The target is 16S rRNA (guanine(966)-N(2))-methyltransferase RsmD from Atribacterota.

Target sequence: MGYLYLVGGKDKGRKIVTPPGKKVRPMPGVMRKAIFEILQEEIPESVVFDIFAGSGSLGFEALSRGASQVYFLEKDSYLCSLLERNIKTCGFEERARVLRRDFLHSFPFPSRSIKPDIVFVDPPFSMDSKSVLKKLYNFKVILEDALIVFRYPEEQDPFRDCDFFKIEDRRKYGRSILIFGSFKANS

Starting nanobody (VHH), numbered sequentially along the chain: QVQLVESGGGLVQAGGSLRLSCAASERLRVRTIMGWFRQAPGKEREFVAAIKWSSGSTDYADSVKGRFTISRDNNKNTISLQMNSLKPEDTAVYYCAARLGLYLSSSSEPYDHWGQGTQVTVSS

Predicted starting complex, target first:
Amino acid sequence: MGYLYLVGGKDKGRKIVTPPGKKVRPMPGVMRKAIFEILQEEIPESVVFDIFAGSGSLGFEALSRGASQVYFLEKDSYLCSLLERNIKTCGFEERARVLRRDFLHSFPFPSRSIKPDIVFVDPPFSMDSKSVLKKLYNFKVILEDALIVFRYPEEQDPFRDCDFFKIEDRRKYGRSILIFGSFKANS
Amino acid sequence: QVQLVESGGGLVQAGGSLRLSCAASERLRVRTIMGWFRQAPGKEREFVAAIKWSSGSTDYADSVKGRFTISRDNNKNTISLQMNSLKPEDTAVYYCAARLGLYLSSSSEPYDHWGQGTQVTVSS
């Protein structure tokens, strides 16, 4: 079993159990720290989707920092079981739910009536970033009010020539790009 | 879609005070930024003040710092602009505006919901 530790919020220092081995590639600590420094005023009382949850490090950090609800979307049944275990051991049962969903091949969200405030998008490197962005756009009615935090490898810029998304901030960390933005409002 | 309605405008003598209010038709989201802008005749619309709905963090144009105070009331789903020590130069139509966003900004471009405005006239 591997471990991560929450770096801030009410539950700073809390241990999160992670999968053994190195096949899950969590976001580097410097990027996680930067995200939550940038979002420190937005996370409290927010509804959060962690749509490629993996170990759940982003969603758990949001819970520790006062998110009102986090939905962890993950297709792998073993990772879902670890998410549930960590929810229980951290005492997050009332503010966290795990949804076993394949983002690309199903309706991935809890319902059409639940709209997030913040969406974390950290897909595996093997997944095409443009395809992920296009799939998100298909749900723009659900996501229209969300701040989207999108990580992609620098060689796969899904936002080049994109006319339906408004970028508010862009950060580079090694070969990874973090985008903070939202879908444009319809006129 | 959220609707914004301003109130509280009027005629006031220089040195006086007014309080503007802006009501939103729907409960505002945690990452909403609300702002006040103004436009005098023959001039471009200019930034006055902004507030983050989630935290109450504020920003002000230099021309109004120390005289104007933006505030929010979560229970009433409103923001207000307390305007003290008014000058004839403050005469304008004042607009309430809203956006979803991350950073306070003095630019009007990111705001996509606007009220119809309320006239403030400051006599000398």

All structures and binding effects here are computed rather than measured, and may be mistaken.

## Variant 1: S107D

The predicted binding verdict on S107D in the binder is steady. Neither serine nor aspartate at this CDR3 position keeps a contact with the target, so the added charge probably has little to act on. The starting design remains the incumbent, the best so far and the basis for the next change.

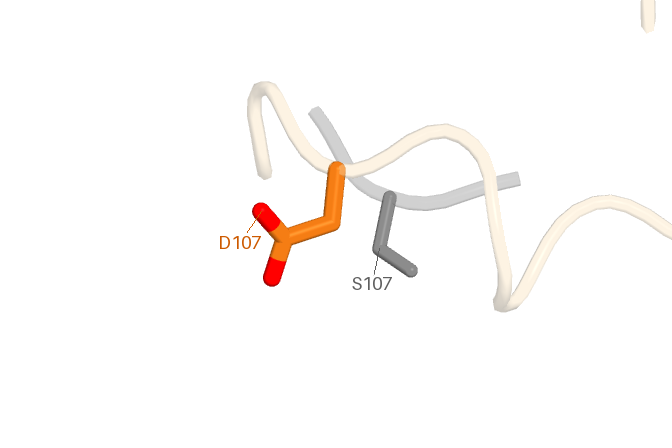
S107D, with the old side chain gray and the new one orange; target residues, blue in close-ups, are too distant to appear here. Here and below, any dashes link polar atoms that lie close in one sampled model; the text follows the consensus of the predictions, so the two can differ.

## Variant 2: L102A

L102A sharply worsens predicted affinity for the target. The binder's Leu102, in CDR3, nestles against target Ile38, Glu42 and Phe180, while its backbone hydrogen-bonds to Glu168. With alanine, no reliable binding pose emerges. A lone methyl group is probably too short to cover this largely hydrophobic patch.

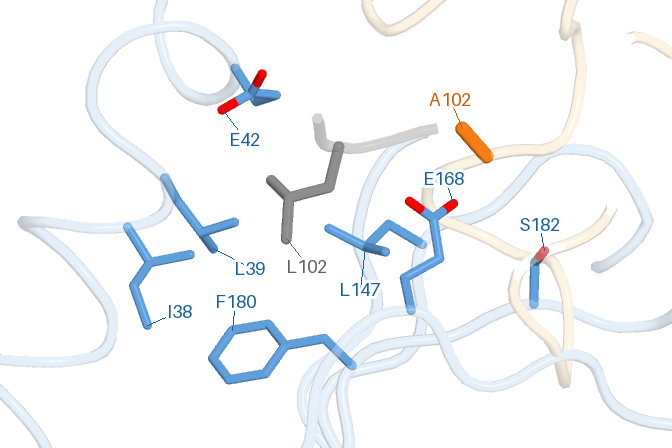
L102A, laid onto the incumbent's pose, with target residues including Ile38, Glu42 and Phe180.

## Variant 3: L102N

With L102N, the modelled complex seems far more loosely bound, and the binder's placement becomes uncertain. Asparagine is close to leucine in size but ends in a polar amide. This suggests that target Ile38 and Phe180 need a nonpolar partner as well as one that fills the space.

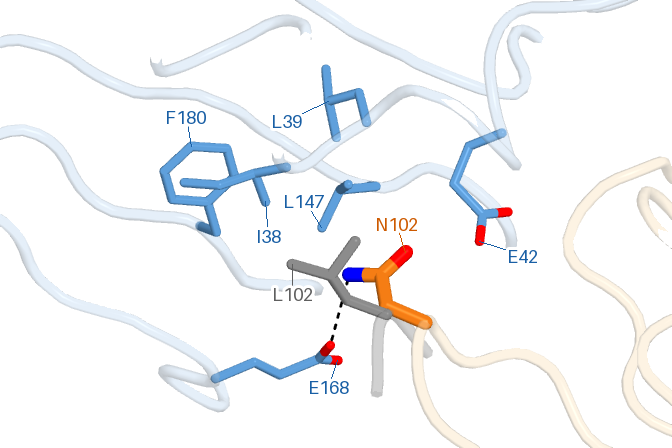
L102N among target Ile38, Leu39, Glu42, Leu147, Glu168 and Phe180.

## Variant 4: R29E

The computed verdict on R29E is much weaker binding. In CDR1, Arg29 forms salt bridges with target Asp117 and Asp145 and hydrogen-bonds to the backbone of Lys115 and Pro116. The glutamate variant has no dependable pose, plausibly because the two aspartates repel its negative charge.

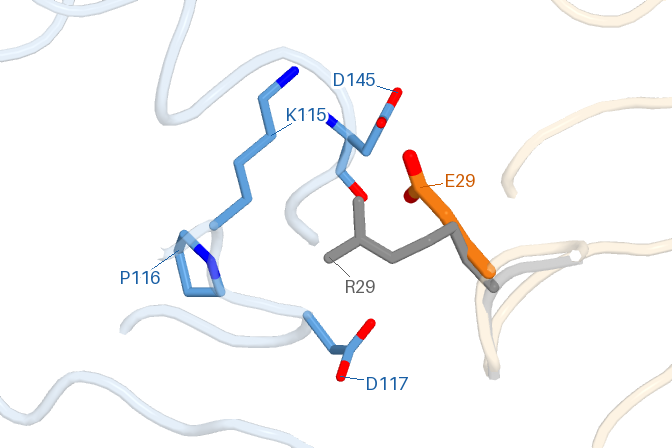
R29E, laid onto the incumbent's pose, beside target Lys115, Pro116, Asp117 and Asp145.

## Variant 5: S54H

S54H improves predicted affinity for the target. Ser54 in CDR2 hydrogen-bonds to the backbone of target Glu41, in a helix. Histidine bonds instead to the backbone of Pro44 and rests against Glu45 in the adjoining target loop. The ring's longer reach appears to add packing while still supplying a hydrogen bond. This variant becomes the incumbent, and His54 is carried forward.

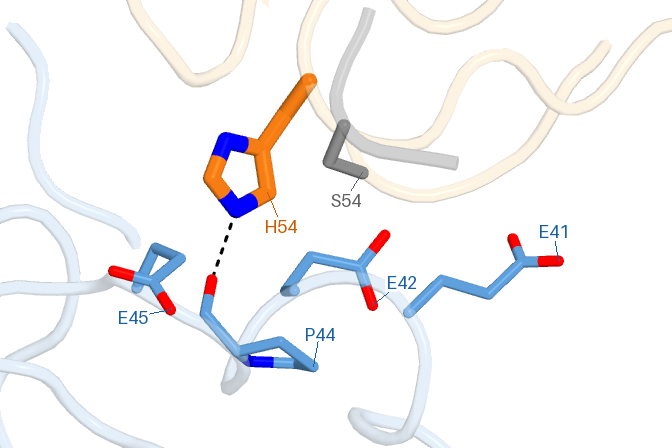
S54H with target Glu41, Glu42, Pro44 and Glu45.

## Variant 6: Y103L

With Y103L, the complex is predicted to be much more loosely bound. Tyr103 in CDR3 both lies against target Asp169 and hydrogen-bonds to it, whereas the leucine variant cannot be placed with confidence. Leucine lacks the hydroxyl and the flat aromatic ring, and either loss could be responsible.

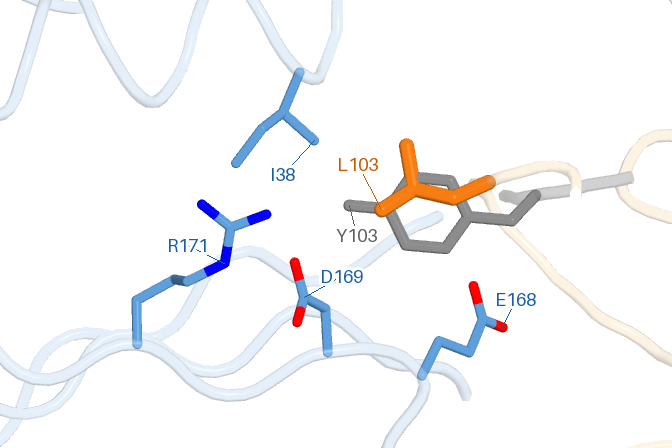
Y103L near target Ile38, Glu168, Asp169 and Arg171.

## Variant 7: P110G

For P110G, the verdict is that predicted binding holds steady. Proline and glycine at this CDR3 position both just graze target Lys166, so the interface seems not to depend on proline's rigid ring. The incumbent keeps Pro110.

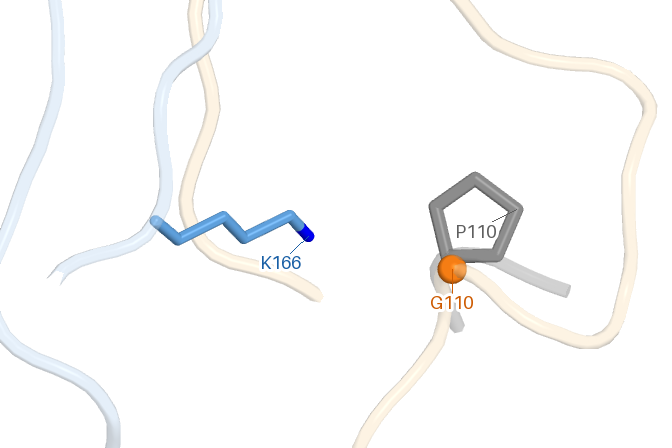
P110G beside target Lys166.

## Variant 8: S57T

S57T maintains the expected affinity. Ser57 in CDR2 hydrogen-bonds to target Glu41, and threonine, which also carries a hydroxyl, does the same. Its extra methyl group appears to make little difference, and the change is not adopted.

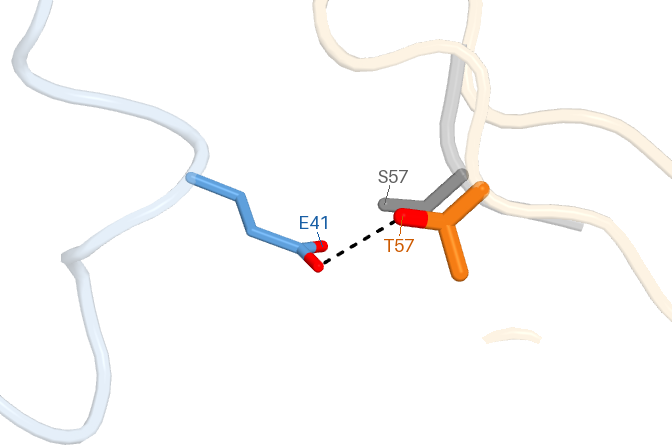
S57T beside target Glu41.

## Variant 9: R99W

With R99W, the modelled complex seems about as tightly bound as the incumbent. Arg99 in CDR3 forms a salt bridge with target Glu168 but also sits near the positive charge of target Lys166. Tryptophan only brushes the two. Losing an attraction and a repulsion together may roughly cancel out, and Arg99 stays.

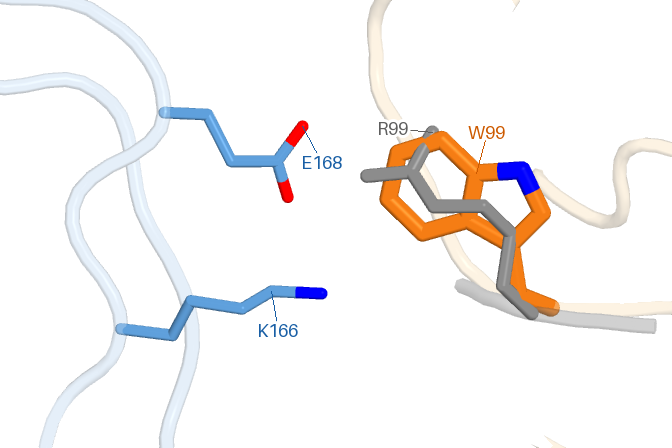
R99W with target Lys166 and Glu168.

## Variant 10: G101K

The verdict on G101K is a large loss of predicted binding. Gly101 in CDR3 makes only glancing contact with target Glu168, and lysine might look like a good partner for that acid, yet the variant finds no convincing pose. The contacts do not explain this. Perhaps the loop needs glycine's small size or backbone freedom to position the neighbouring Leu102 and Tyr103.

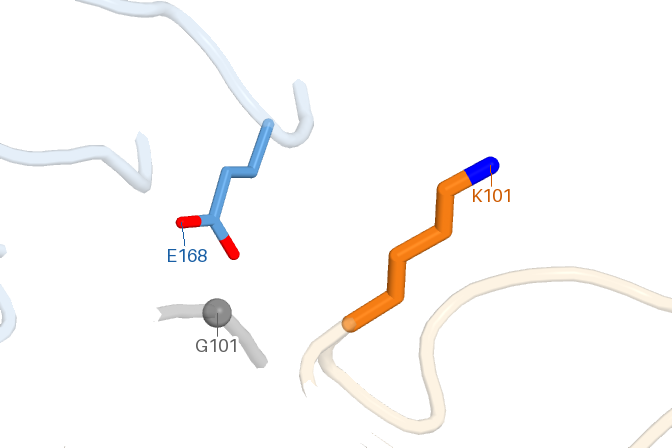
G101K beside target Glu168.

## Variant 11: R29K

R29K leaves computed affinity about where it was. In the incumbent carrying His54, the binder's Arg29 leans on target Asp145 and forms a salt bridge with it. Lysine reproduces both contacts, which suggests that arginine's guanidinium group is not specifically required. The incumbent is unchanged.

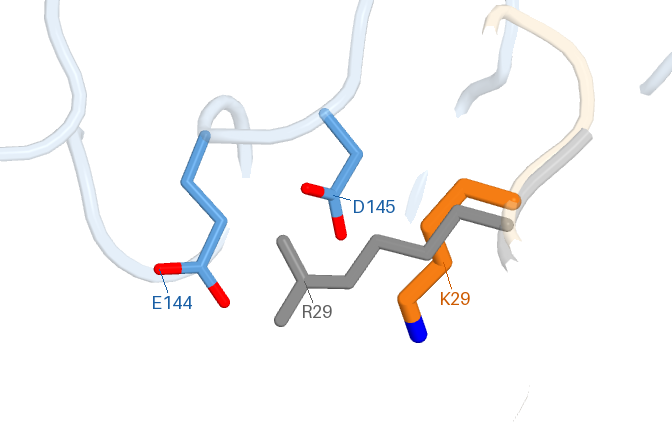
R29K near target Glu144 and Asp145.

## Variant 12: K52Y

With K52Y, the predicted complex seems far more loosely bound. Lys52 in CDR2 forms salt bridges with both Glu41 and Glu42 on the target helix, and with tyrosine the binding pose is no longer well defined. The likely cost is the lost positive charge, although the bulky ring may also fit poorly.

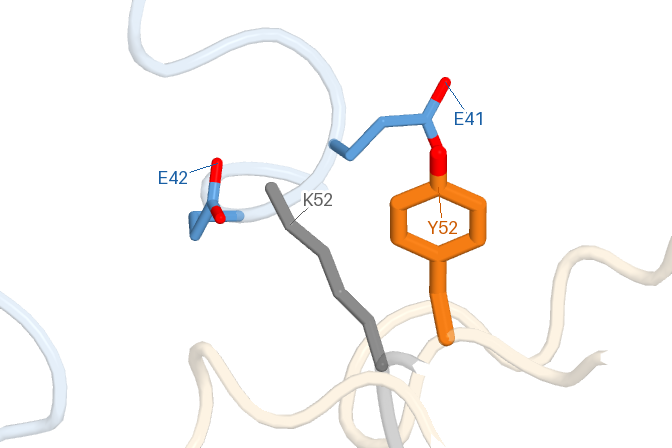
K52Y with target Glu41 and Glu42.

## Variant 13: S57N

The computed verdict on S57N is weaker binding. Asparagine keeps a hydrogen bond to target Glu41 and even adds packing against it, so the contacts alone do not account for the decline. Since serine and threonine fare alike, a compact hydroxyl side chain may suit this spot better than a longer amide.

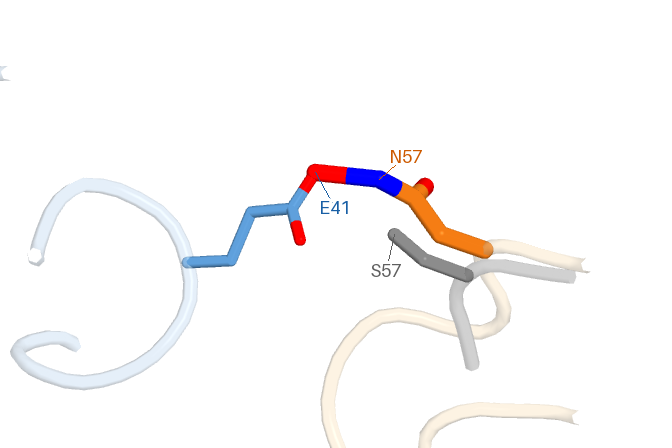
S57N beside target Glu41.

## Variant 14: L102G

L102G greatly lowers predicted affinity. Glycine removes the whole side chain that lies against target Ile38, Glu42 and Phe180, and no trustworthy pose remains. Together with the alanine and asparagine variants, this points to a need for both bulk and hydrophobic character at binder position 102.

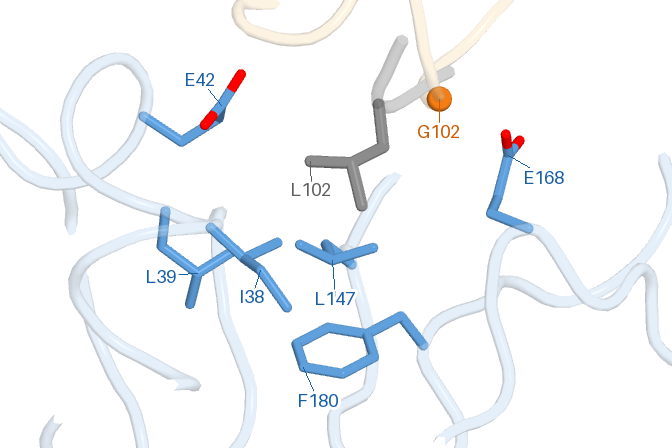
L102G, laid onto the incumbent's pose, with target residues including Ile38, Glu42 and Phe180.

## Variant 15: R29H

With R29H, the modelled complex seems about as tightly bound as before. Histidine keeps the packing against target Asp145 but gives up the salt bridge, which therefore looks dispensable. Arginine, lysine and histidine all serve here while glutamate does not, so avoiding a negative charge may matter more than supplying a positive one. The incumbent retains Arg29.

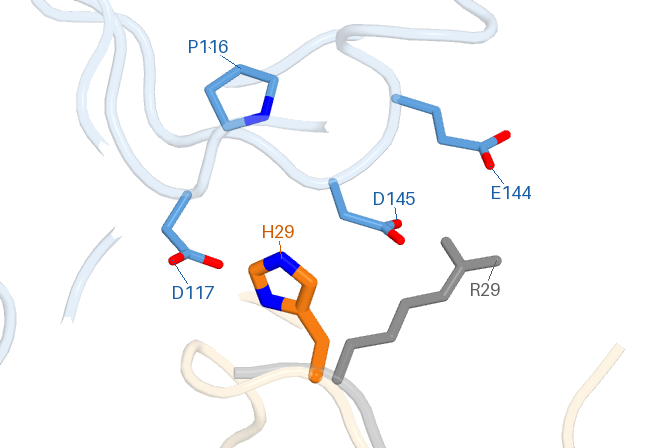
R29H near target Pro116, Asp117, Glu144 and Asp145.

## Variant 16: S55Y

For S55Y, the predicted verdict is much worse binding. Ser55 in CDR2 sits against target Glu41, and tyrosine extends that contact to Glu42. Elsewhere, however, the binder's His54 loses its hydrogen bond to the backbone of target Pro44, and its Leu100 no longer rests on target Asp145. The large ring may shift the binder, gaining one local contact at the expense of the wider fit.

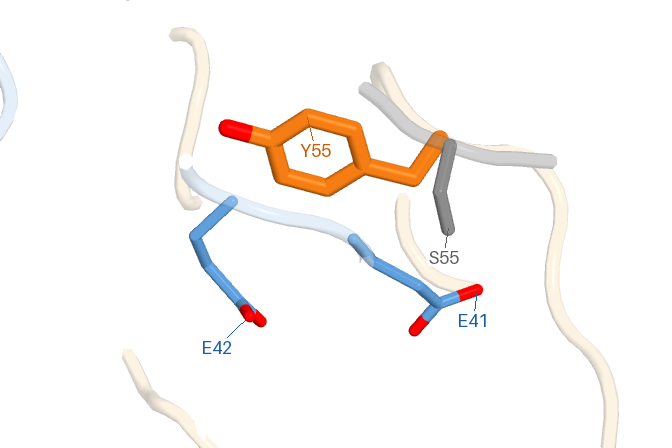
S55Y with target Glu41 and Glu42.

## Variant 17: P110L

P110L maintains predicted affinity. Like proline and glycine, leucine only skims target Lys166. A hydrogen bond appears elsewhere, between binder Arg31 and target Ser182, but brings no evident overall benefit. Position 110 seems tolerant, and the change is not carried forward.

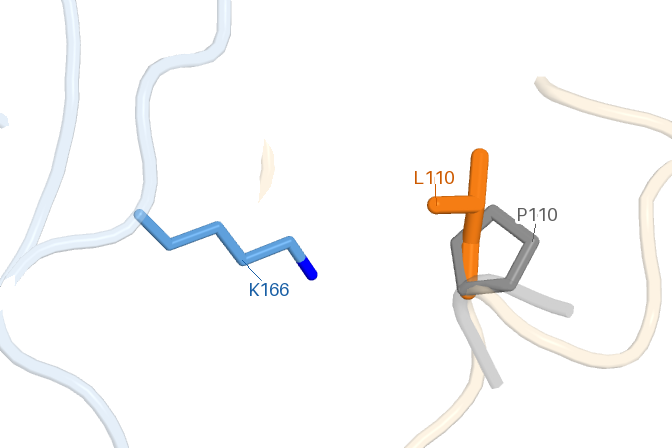
P110L beside target Lys166.

## Variant 18: V30I

With V30I, the modelled complex seems more tightly bound. In the incumbent, Val30 of CDR1 rests against target Asp117. Isoleucine keeps that contact and also reaches target Ser46, which valine touches in the starting design. One extra carbon probably fills the space more fully while preserving the branched shape. This variant becomes the incumbent.

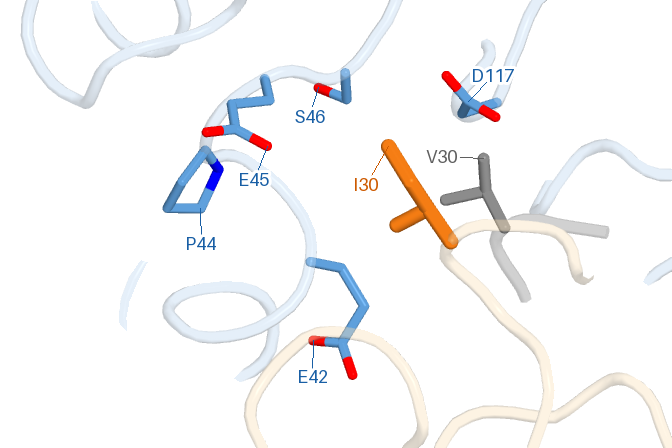
V30I with target Glu42, Pro44, Glu45, Ser46 and Asp117.

## The resulting design

The best design overall is S54H+V30I. It is predicted to bind far better than the starting nanobody, with moderate confidence in the modelled interface.

Final sequence: QVQLVESGGGLVQAGGSLRLSCAASERLRIRTIMGWFRQAPGKEREFVAAIKWHSGSTDYADSVKGRFTISRDNNKNTISLQMNSLKPEDTAVYYCAARLGLYLSSSSEPYDHWGQGTQVTVSS

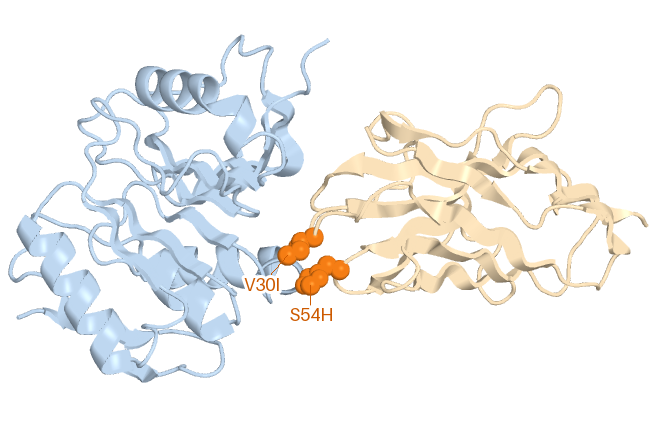
The whole final complex, with the target pale blue, the binder pale orange and the side chains from S54H+V30I as orange spheres.

## What this target wants from a binder

The predictions favor a binder that covers a small hydrophobic patch and complements the acidic surface around it. In CDR3, that means a sizeable nonpolar side chain such as Leu102 against target Ile38 and Phe180, flanked by Gly101 and by Tyr103, which bonds to target Asp169.

In CDR2, they favor a positive Lys52 facing target Glu41 and Glu42, His54 reaching the target loop at Pro44 and Glu45, a small residue at 55, and serine or threonine at 57. In CDR1, isoleucine is preferred to valine at 30, while position 29 accepts arginine, lysine or histidine against target Asp145. Binder positions 99, 107 and 110 tolerate the changes tried.

The predictions argue against a small or polar residue at binder position 102, an acid at 29, tyrosine at 52 or 55, lysine at 101, leucine at 103 and, less strongly, asparagine at 57. The changes they reward are modest enlargements that extend packing at positions already touching the target.